Designing a minibinder against an archaeal GINS family protein

How can a small helical protein hold a surface that mixes greasy side chains, exposed backbone and charges? It has to cover the nonpolar parts while leaving polar groups with partners or access to water. That is the problem at this site on a DNA replication complex GINS family protein from a Candidatus Aenigmatarchaeota archaeon.

Target sequence: MLTFEMIRKFAHEEKTSSKLVELPKDFFKEVKDYLERKSQVERSKEDLWELESARMVLNDLLEMREKKILIAAFYYVKSGVKPENLIGAEKEFFKKVVESIKELREKRKEEMSDEKKNLTTVAFLESLPAFVGTDMKTYGPFNKGDIATLPEDVAELLLKKGVVRVVNG

Starting binder, 64 residues in two helices: SMSPAERRRQEYAIERYFPLSPRMMELQRMAADPGIGSEERRRVEAEMRQILAQLKAIMAYLAQ

Backbone model:
């Protein structure tokens, strides 16, 4: 049974550790039960003070854990180190943050890359099905005699394969 | 003319690059569907990122 003293202890341990502290498996259910028990008690000044204090301490505990999860996600992307002691919804939150960091890094690379890499105009000597470039754009399908302007890396590959010839080099 | 090493890299790139396109195009169509659920969208987008990384790695290998 979760008590106010235990809540304070968990919050203190979380505050003094750089890593996520181990919490009971059913911690969120135990918090719900604690808050329900305290809200049903005849309300002395001390009971109201304890309930308000517990809400503040719980909020502080959970906020400290949120910050640690964000940092853990950063280091997971950077070095592959998995955090321990994630509970309940924190597991899915961690996965979403990791995915978001990876997406941001990909977008920044795209924005910083010169998408106007050298382009080569080619004429197709035979047909080629549609394909996707490294820019995520679809090219083709192409037929014999078609003229297209392609990124240099793809154009070079097709030139060496003998599928195209250069028109305007 | 090409060295044997350059020819091997080109043959590898041709064999590995173009077959990835049909799956990528399918994934792009799925991601563009507004009716796709959020979990399925995440899985589709993750696979698209994996394929893009493969395409870029193939071109980097070719450029050696």
């Amino acid at each position: 049974m979760l008590t106010f003293e235990m809540i304070r202890k968990f919050a203190h341990e979380e505050k003094t550790s750089s890593k996520l502290v181990e919490l009971p498996k059913d911690f969120f259910k135990e918090v719900k039960d604690y808050l329900e028990r305290k809200s049903q008690v005849e309300r002395s000044k001390e009971d109201l003070w304890e309930l308000e204090s517990a809400r503040m301490v719980l909020n502080d505990l959970l906020e400290m854990r949120e910050k640690k999860i964000l940092i853990a996600a950063f280091y997971y992307v950077k070095s592959g180190v998995k955090p321990e002691n994630l509970i309940g919804a924190e597991k899915e939150f961690f996965k979403k943050v990791v995915e978001s960091i990876k997406e941001l890094r990909e977008k920044r690379k795209e924005e910083m890359s010169d998408e106007k890499k050298n382009l080569t105009t080619v004429a197709f000597l035979e047909s080629l099905p549609a394909f996707v470039g490294t820019d995520m754009k679809t090219y083709g399908p192409f037929n014999k005699g078609d003229i297209a302007t392609l990124p240099e890396d793809v154009a070079e590959l097709l030139l060496k394969k003998g599928v195209v010839r250069v028109v305007n080099g | 003319s090409m060295s044997p090493a350059e020819r091997r890299r080109q043959e590898y790139a041709i064999e590995r690059y173009f077959p990835l396109s049909p799956r990528m195009m399918e994934l792009q169509r799925m991601a563009a569907d507004p009716g796709i659920g959020s979990e399925e969208r995440r899985r589709v987008e993750a696979e698209m990122r994996q394929i893009l990384a493969q395409l870029k790695a193939i071109m980097a290998y070719l450029a050696q």

The site joins a stretch of target strands and loops, A130 to T138, with a helical region, D153 to K161. All structures and effects here are computed, not measured. Each variant is made from and compared with the reference, the best design so far. Edited positions are always the binder's.

1. I51, in helix 2, has no lasting contact with the target. Is binding preserved in the I51→L variant? Yes, predicted binding is essentially preserved, and the reference stays. L51 also makes no steady contact, though binder M59 now touches target L157. Swapping similar side chains outside the interface probably matters little.

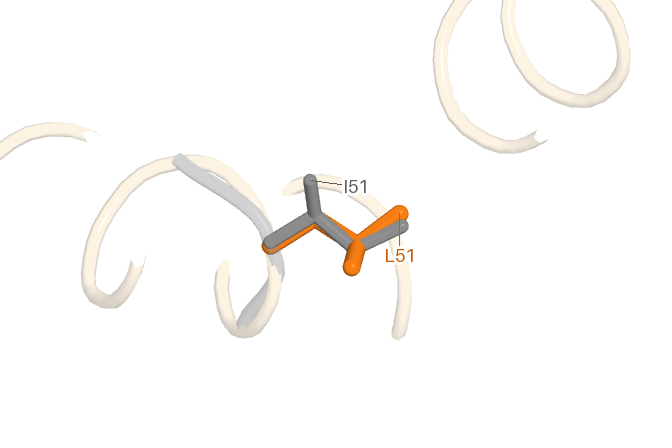
I51→L, with no target residue close enough to draw; in close-ups the old side chain is gray, the new one orange and target residues blue. Throughout, dashed lines are the polar contacts of just the one model drawn; the text follows the consensus of the predictions, so the two can differ.

2. S21, in helix 1, lies against target F131 and V132 and hydrogen-bonds to the V132 backbone. True or false: S21→E changes binding very little. False; predicted binding deteriorates, and the edit is dropped. The variant cannot be placed reliably on the target. Glutamate is probably too long and charged for this spot, and cannot donate a hydrogen bond as serine can.

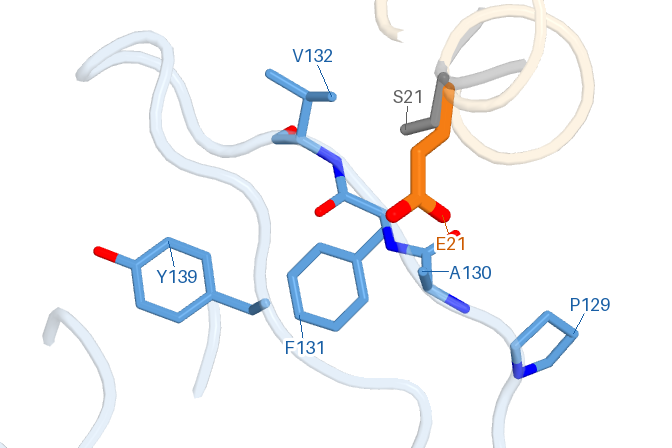
S21→E beside target A130, F131 and V132.

3. Y17, in helix 1, touches target T134 and hydrogen-bonds to the backbone of V132 and T134. If we make Y17→L, do we lose affinity? Yes, predicted affinity falls, so tyrosine stays. No dependable binding arrangement emerges, plausibly because leucine lacks both the ring's reach and its hydroxyl.

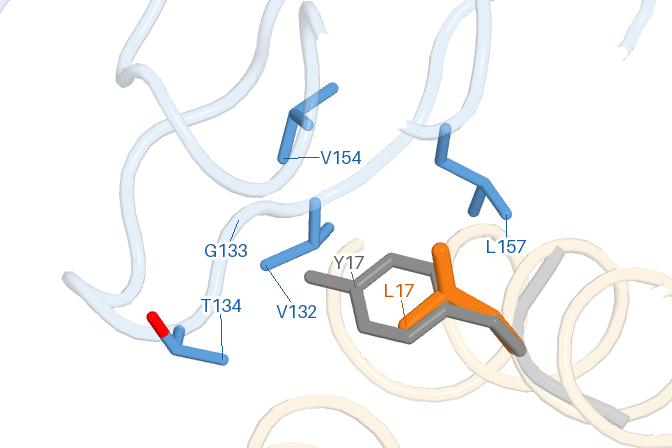
Y17→L near target V132, G133 and T134.

4. Does S21→Y, replacing the serine bonded to the target's V132 backbone, cost us anything? Yes, it costs predicted binding and is discarded. The binder's placement becomes uncertain. Tyrosine keeps a hydroxyl, but carries it on a large ring that probably cannot fit where serine does.

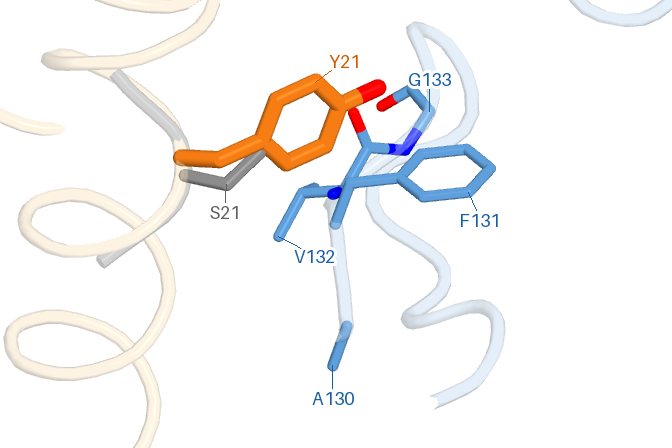
S21→Y beside target F131, V132 and G133.

5. R49, in helix 2, makes no steady target contact. Could you help me understand how R49→F affects recognition? Predicted recognition looks essentially the same, and the reference is unchanged. F49 finds no lasting partner, while binder M59 again reaches target L157. An added ring seems to offer little without a surface to cover.

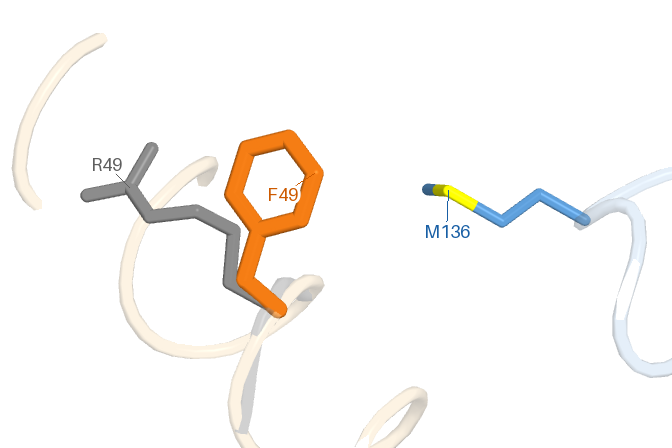
R49→F with target M136.

6. R42, also in helix 2, has no regular partner on the target. Should I expect R42→Y to boost binding? No, expect about the same, so arginine remains. Y42 stays out of the interface. The contact between binder M59 and target L157 appears here too, evidently without much benefit.

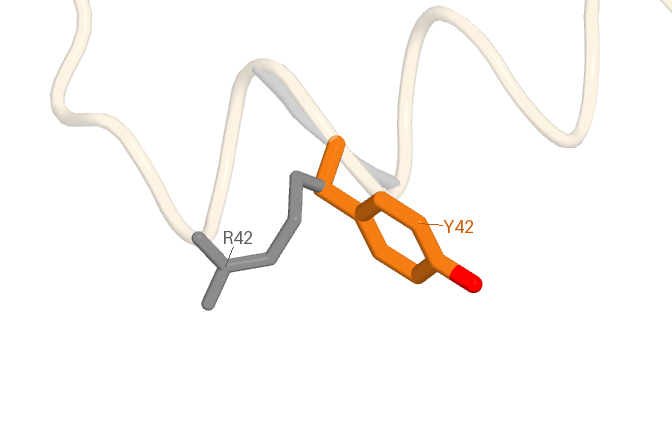
R42→Y, with no target residue within drawing range.

7. L55, in helix 2, only grazes target V132, G133 and T134. Is binding preserved with L55→N? No, predicted binding is reduced, and leucine is kept. The modelled complex becomes unreliable. Despite its light contact, leucine may shelter the interface or support the binder's core in a way that polar asparagine cannot.

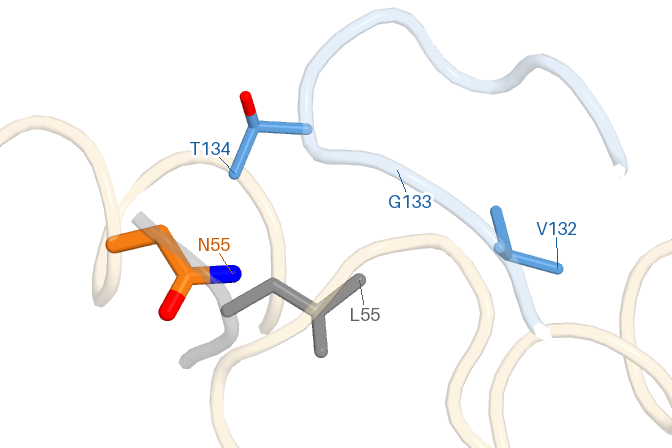
L55→N near target V132, G133 and T134.

8. True or false: S21→F, at the serine nestled against target F131 and V132, makes little difference. False; computed binding worsens, and the edit is set aside. No clear docking position is found. Glutamate, tyrosine and phenylalanine all fare worse here, suggesting a need for small size, serine's hydrogen bond, or both.

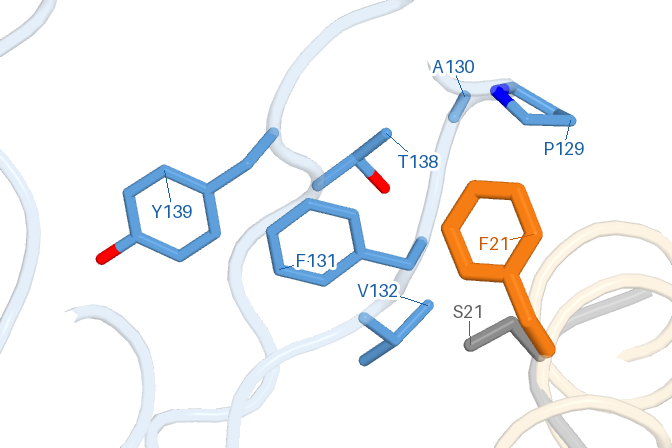
S21→F beside target A130, F131 and V132.

9. F18, in helix 1, rests on target F131, L157 and L158. Do we lose affinity with F18→I? Yes, modelled affinity drops, and phenylalanine stays. How the variant would sit is unclear. Isoleucine is greasy too, but probably too short to bridge the target's strand and helix.

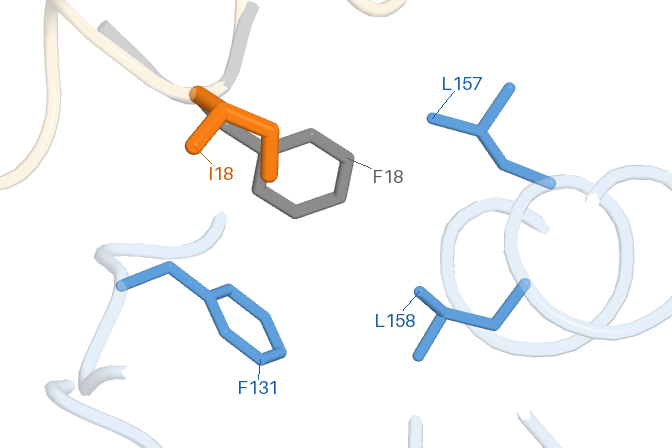
F18→I facing target F131, L157 and L158.

10. I14, in helix 1, contacts target L157 and K161. Does I14→L cost us any binding? No, it gains predicted binding and becomes the reference. L14 keeps the same partners, and binder A13 now meets L157. Leucine branches farther from the backbone and favors helices, which may help this turn settle against the target.

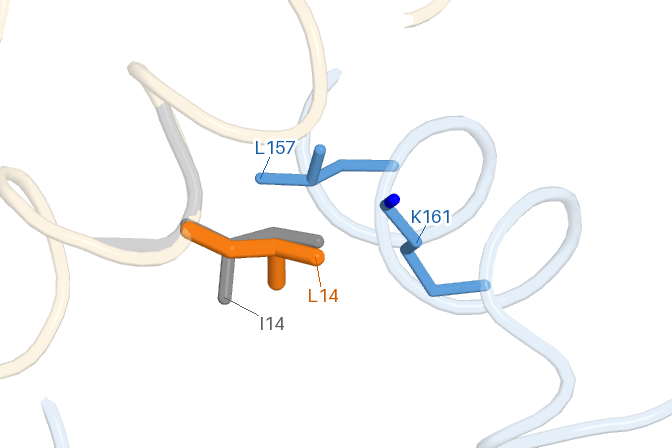
I14→L against target L157 and K161.

11. S21 touches target F131 and bonds to the V132 backbone, while L55 skims V132 to T134 and K56 leans on T134. What does S21→D/L55→F/K56→P do to recognition? Predicted recognition suffers badly, and none of the edits is kept. The binder has no convincing placement. A buried charge, extra bulk and a proline within helix 2 could each contribute, but their effects cannot be separated.

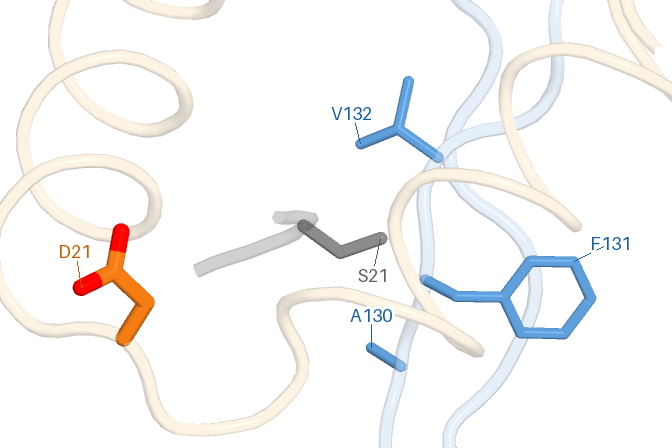
S21→D beside target A130, F131 and V132.

12. In this reference, F18 contacts target F131, V154, L157 and L158. Should I expect a boost from F18→L? No, expect a decline, so the reference stands. The modelled fit is again doubtful. Since neither leucine nor isoleucine substitutes well, this hollow probably calls for the size and flat shape of a phenyl ring.

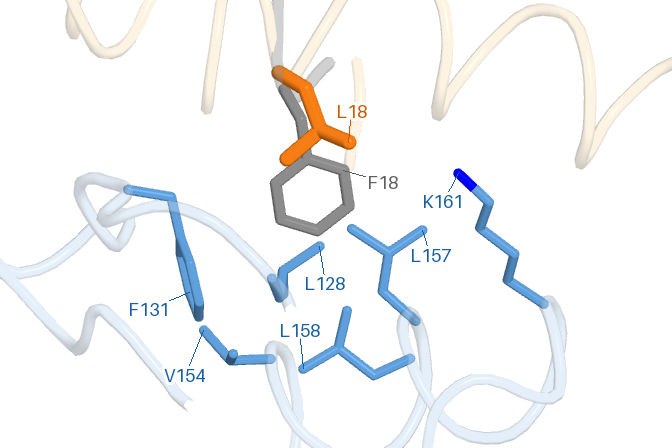
F18→L among target F131, V154, L157 and L158.

13. P22, in helix 1, forms no lasting contact with the target. Is binding preserved in the P22→D variant? Preserved and greatly improved in the prediction, making this the new reference. D22 merely brushes target A130, but the binder shifts. Its L14 gains target K160, Y17 gains L157, and F18 trades L158 for K161. Binder A13 leaves L157, and Y17 loses its bond to the T134 backbone. Removing proline's constraint may let helix 1 seat better, since aspartate's own contact explains little.

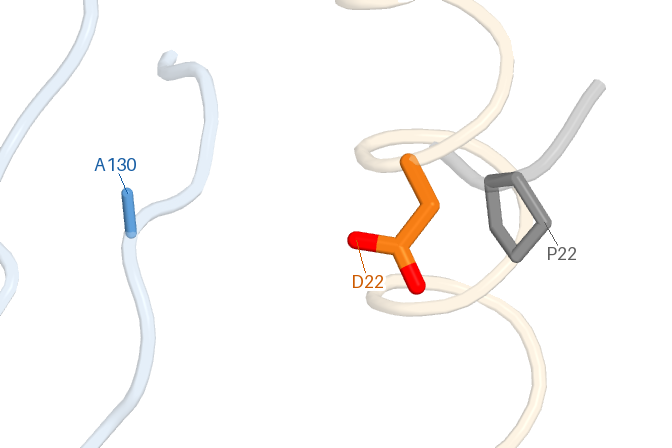
P22→D near target A130.

14. Q10 in helix 1 touches target K160, D22 grazes A130, and L62 near the end of helix 2 holds K160 through packing and a backbone hydrogen bond. True or false: Q10→H/D22→F/L62→M changes binding very little. False; predicted binding deteriorates sharply, and the variant is dropped. H10 hydrogen-bonds to target E156 and still touches K160, F22 meets P129 and F131, and M62 moves to L157. As the binder shifts, Y17 regains its T134 bond, but L62's hold on K160 is gone, and L14, F18 and S21 lose K160, K161 and F131 respectively. These losses may outweigh the gains, though no single edit can be blamed.

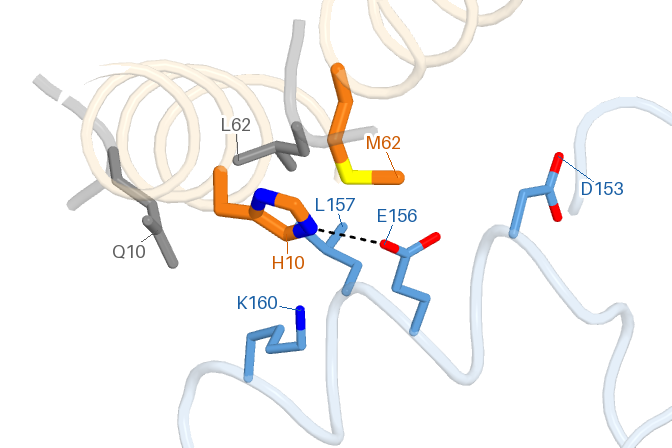
L62→M and Q10→H near target E156, L157 and K160.

15. V44, in helix 2, has no steady target partner. If we make V44→A, does affinity fall? Yes, computed affinity falls, and valine is retained. A44 makes no steady contact either, yet binder L14 loses target K160. The cause is unclear, but a smaller side chain may loosen the packing between the binder's helices.

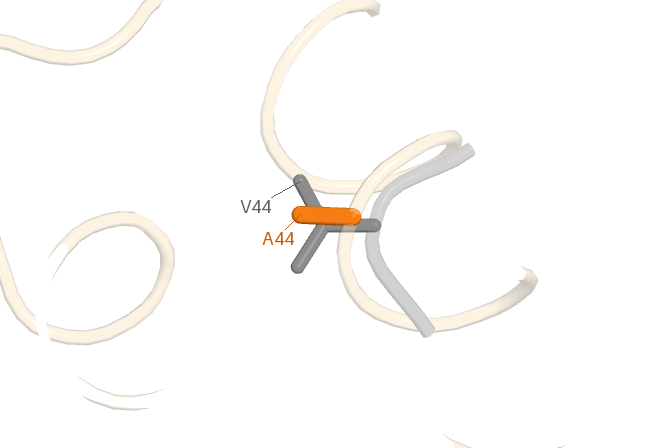
V44→A, with no target residue near enough to show.

16. L14 contacts target K160 and K161, M25 in helix 1 covers A130, F131 and V132, and L62 holds K160. Is there a cost to L14→A/M25→P/L62→V? Yes, a large predicted one, and the reference stays. No trustworthy complex emerges. All three side chains shrink, and proline can bend a helix, so the damage may be shared.

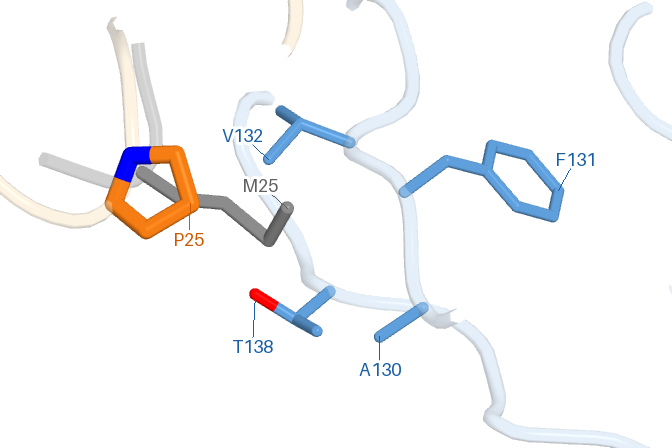
M25→P beside target A130, F131 and V132.

17. L14 lies against target K160 and K161, P19 in helix 1 has no steady contact, and L55 just reaches T134. How does L14→I/P19→T/L55→M affect recognition? Predicted recognition improves, and all three edits enter the reference. I14 touches L157 as well as both lysines, M55 settles on V132, and T19 stays clear of the target. Binder Y17 recovers its bond to the T134 backbone. Methionine's reach and the removal of another proline may help, but neither is isolated. Isoleucine trailed leucine earlier, so its return need not be the cause.

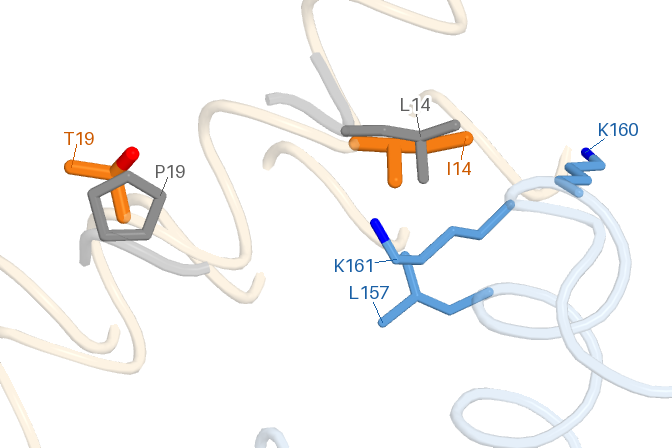
L14→I and P19→T, with target L157, K160 and K161.

18. F18 contacts target F131, L157 and K161, M55 rests on V132, and L62 bonds to K160. Should I expect F18→W/M55→F/L62→D to boost binding? No, expect a steep decline; the edits are not kept. The binder's position can no longer be modelled with confidence. Larger rings may crowd the interface, and aspartate gives up leucine's nonpolar surface, but the individual effects are unknown.

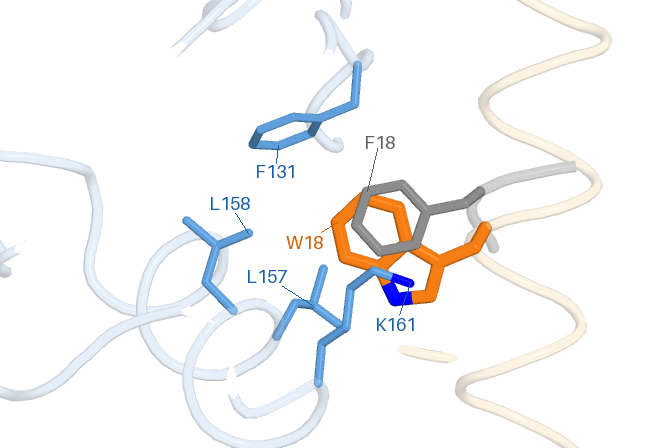
F18→W facing target F131, L157, L158 and K161.

The best design overall is variant 17, which differs from the start by P19→T/P22→D/L55→M. Its predicted binding is far better than the starting binder's, and its interface is modelled with confidence.

Final sequence: SMSPAERRRQEYAIERYFTLSDRMMELQRMAADPGIGSEERRRVEAEMRQILAQMKAIMAYLAQ

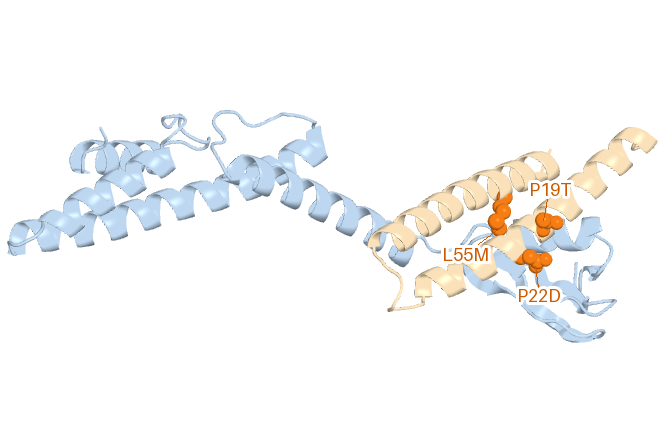
The final complex, with the target pale blue, the binder pale orange and side chains that differ from the start as orange spheres.

What does this target want from a binder? The predictions favor tyrosine at binder position 17 and a small serine at 21 to hydrogen-bond with the target backbone, with phenylalanine at 18 bridging target F131 and L157. They favor leucine or isoleucine at 14, against L157 and the lysines, and leucine or methionine at 55. The largest gain from a single edit comes from aspartate in place of proline at 22.

Binder M24, M25, L52 and M59 supply further nonpolar cover, Q28 bonds to the target's M136 backbone, K56 meets T134, and Q10 and L62 meet K160, though none of these is tested alone. The predictions argue against bulky or charged residues at 21, aliphatic replacements at 17 or 18, asparagine at 55 and alanine at 44. New prolines at 25 and 56 also look risky, although they appear only alongside other edits.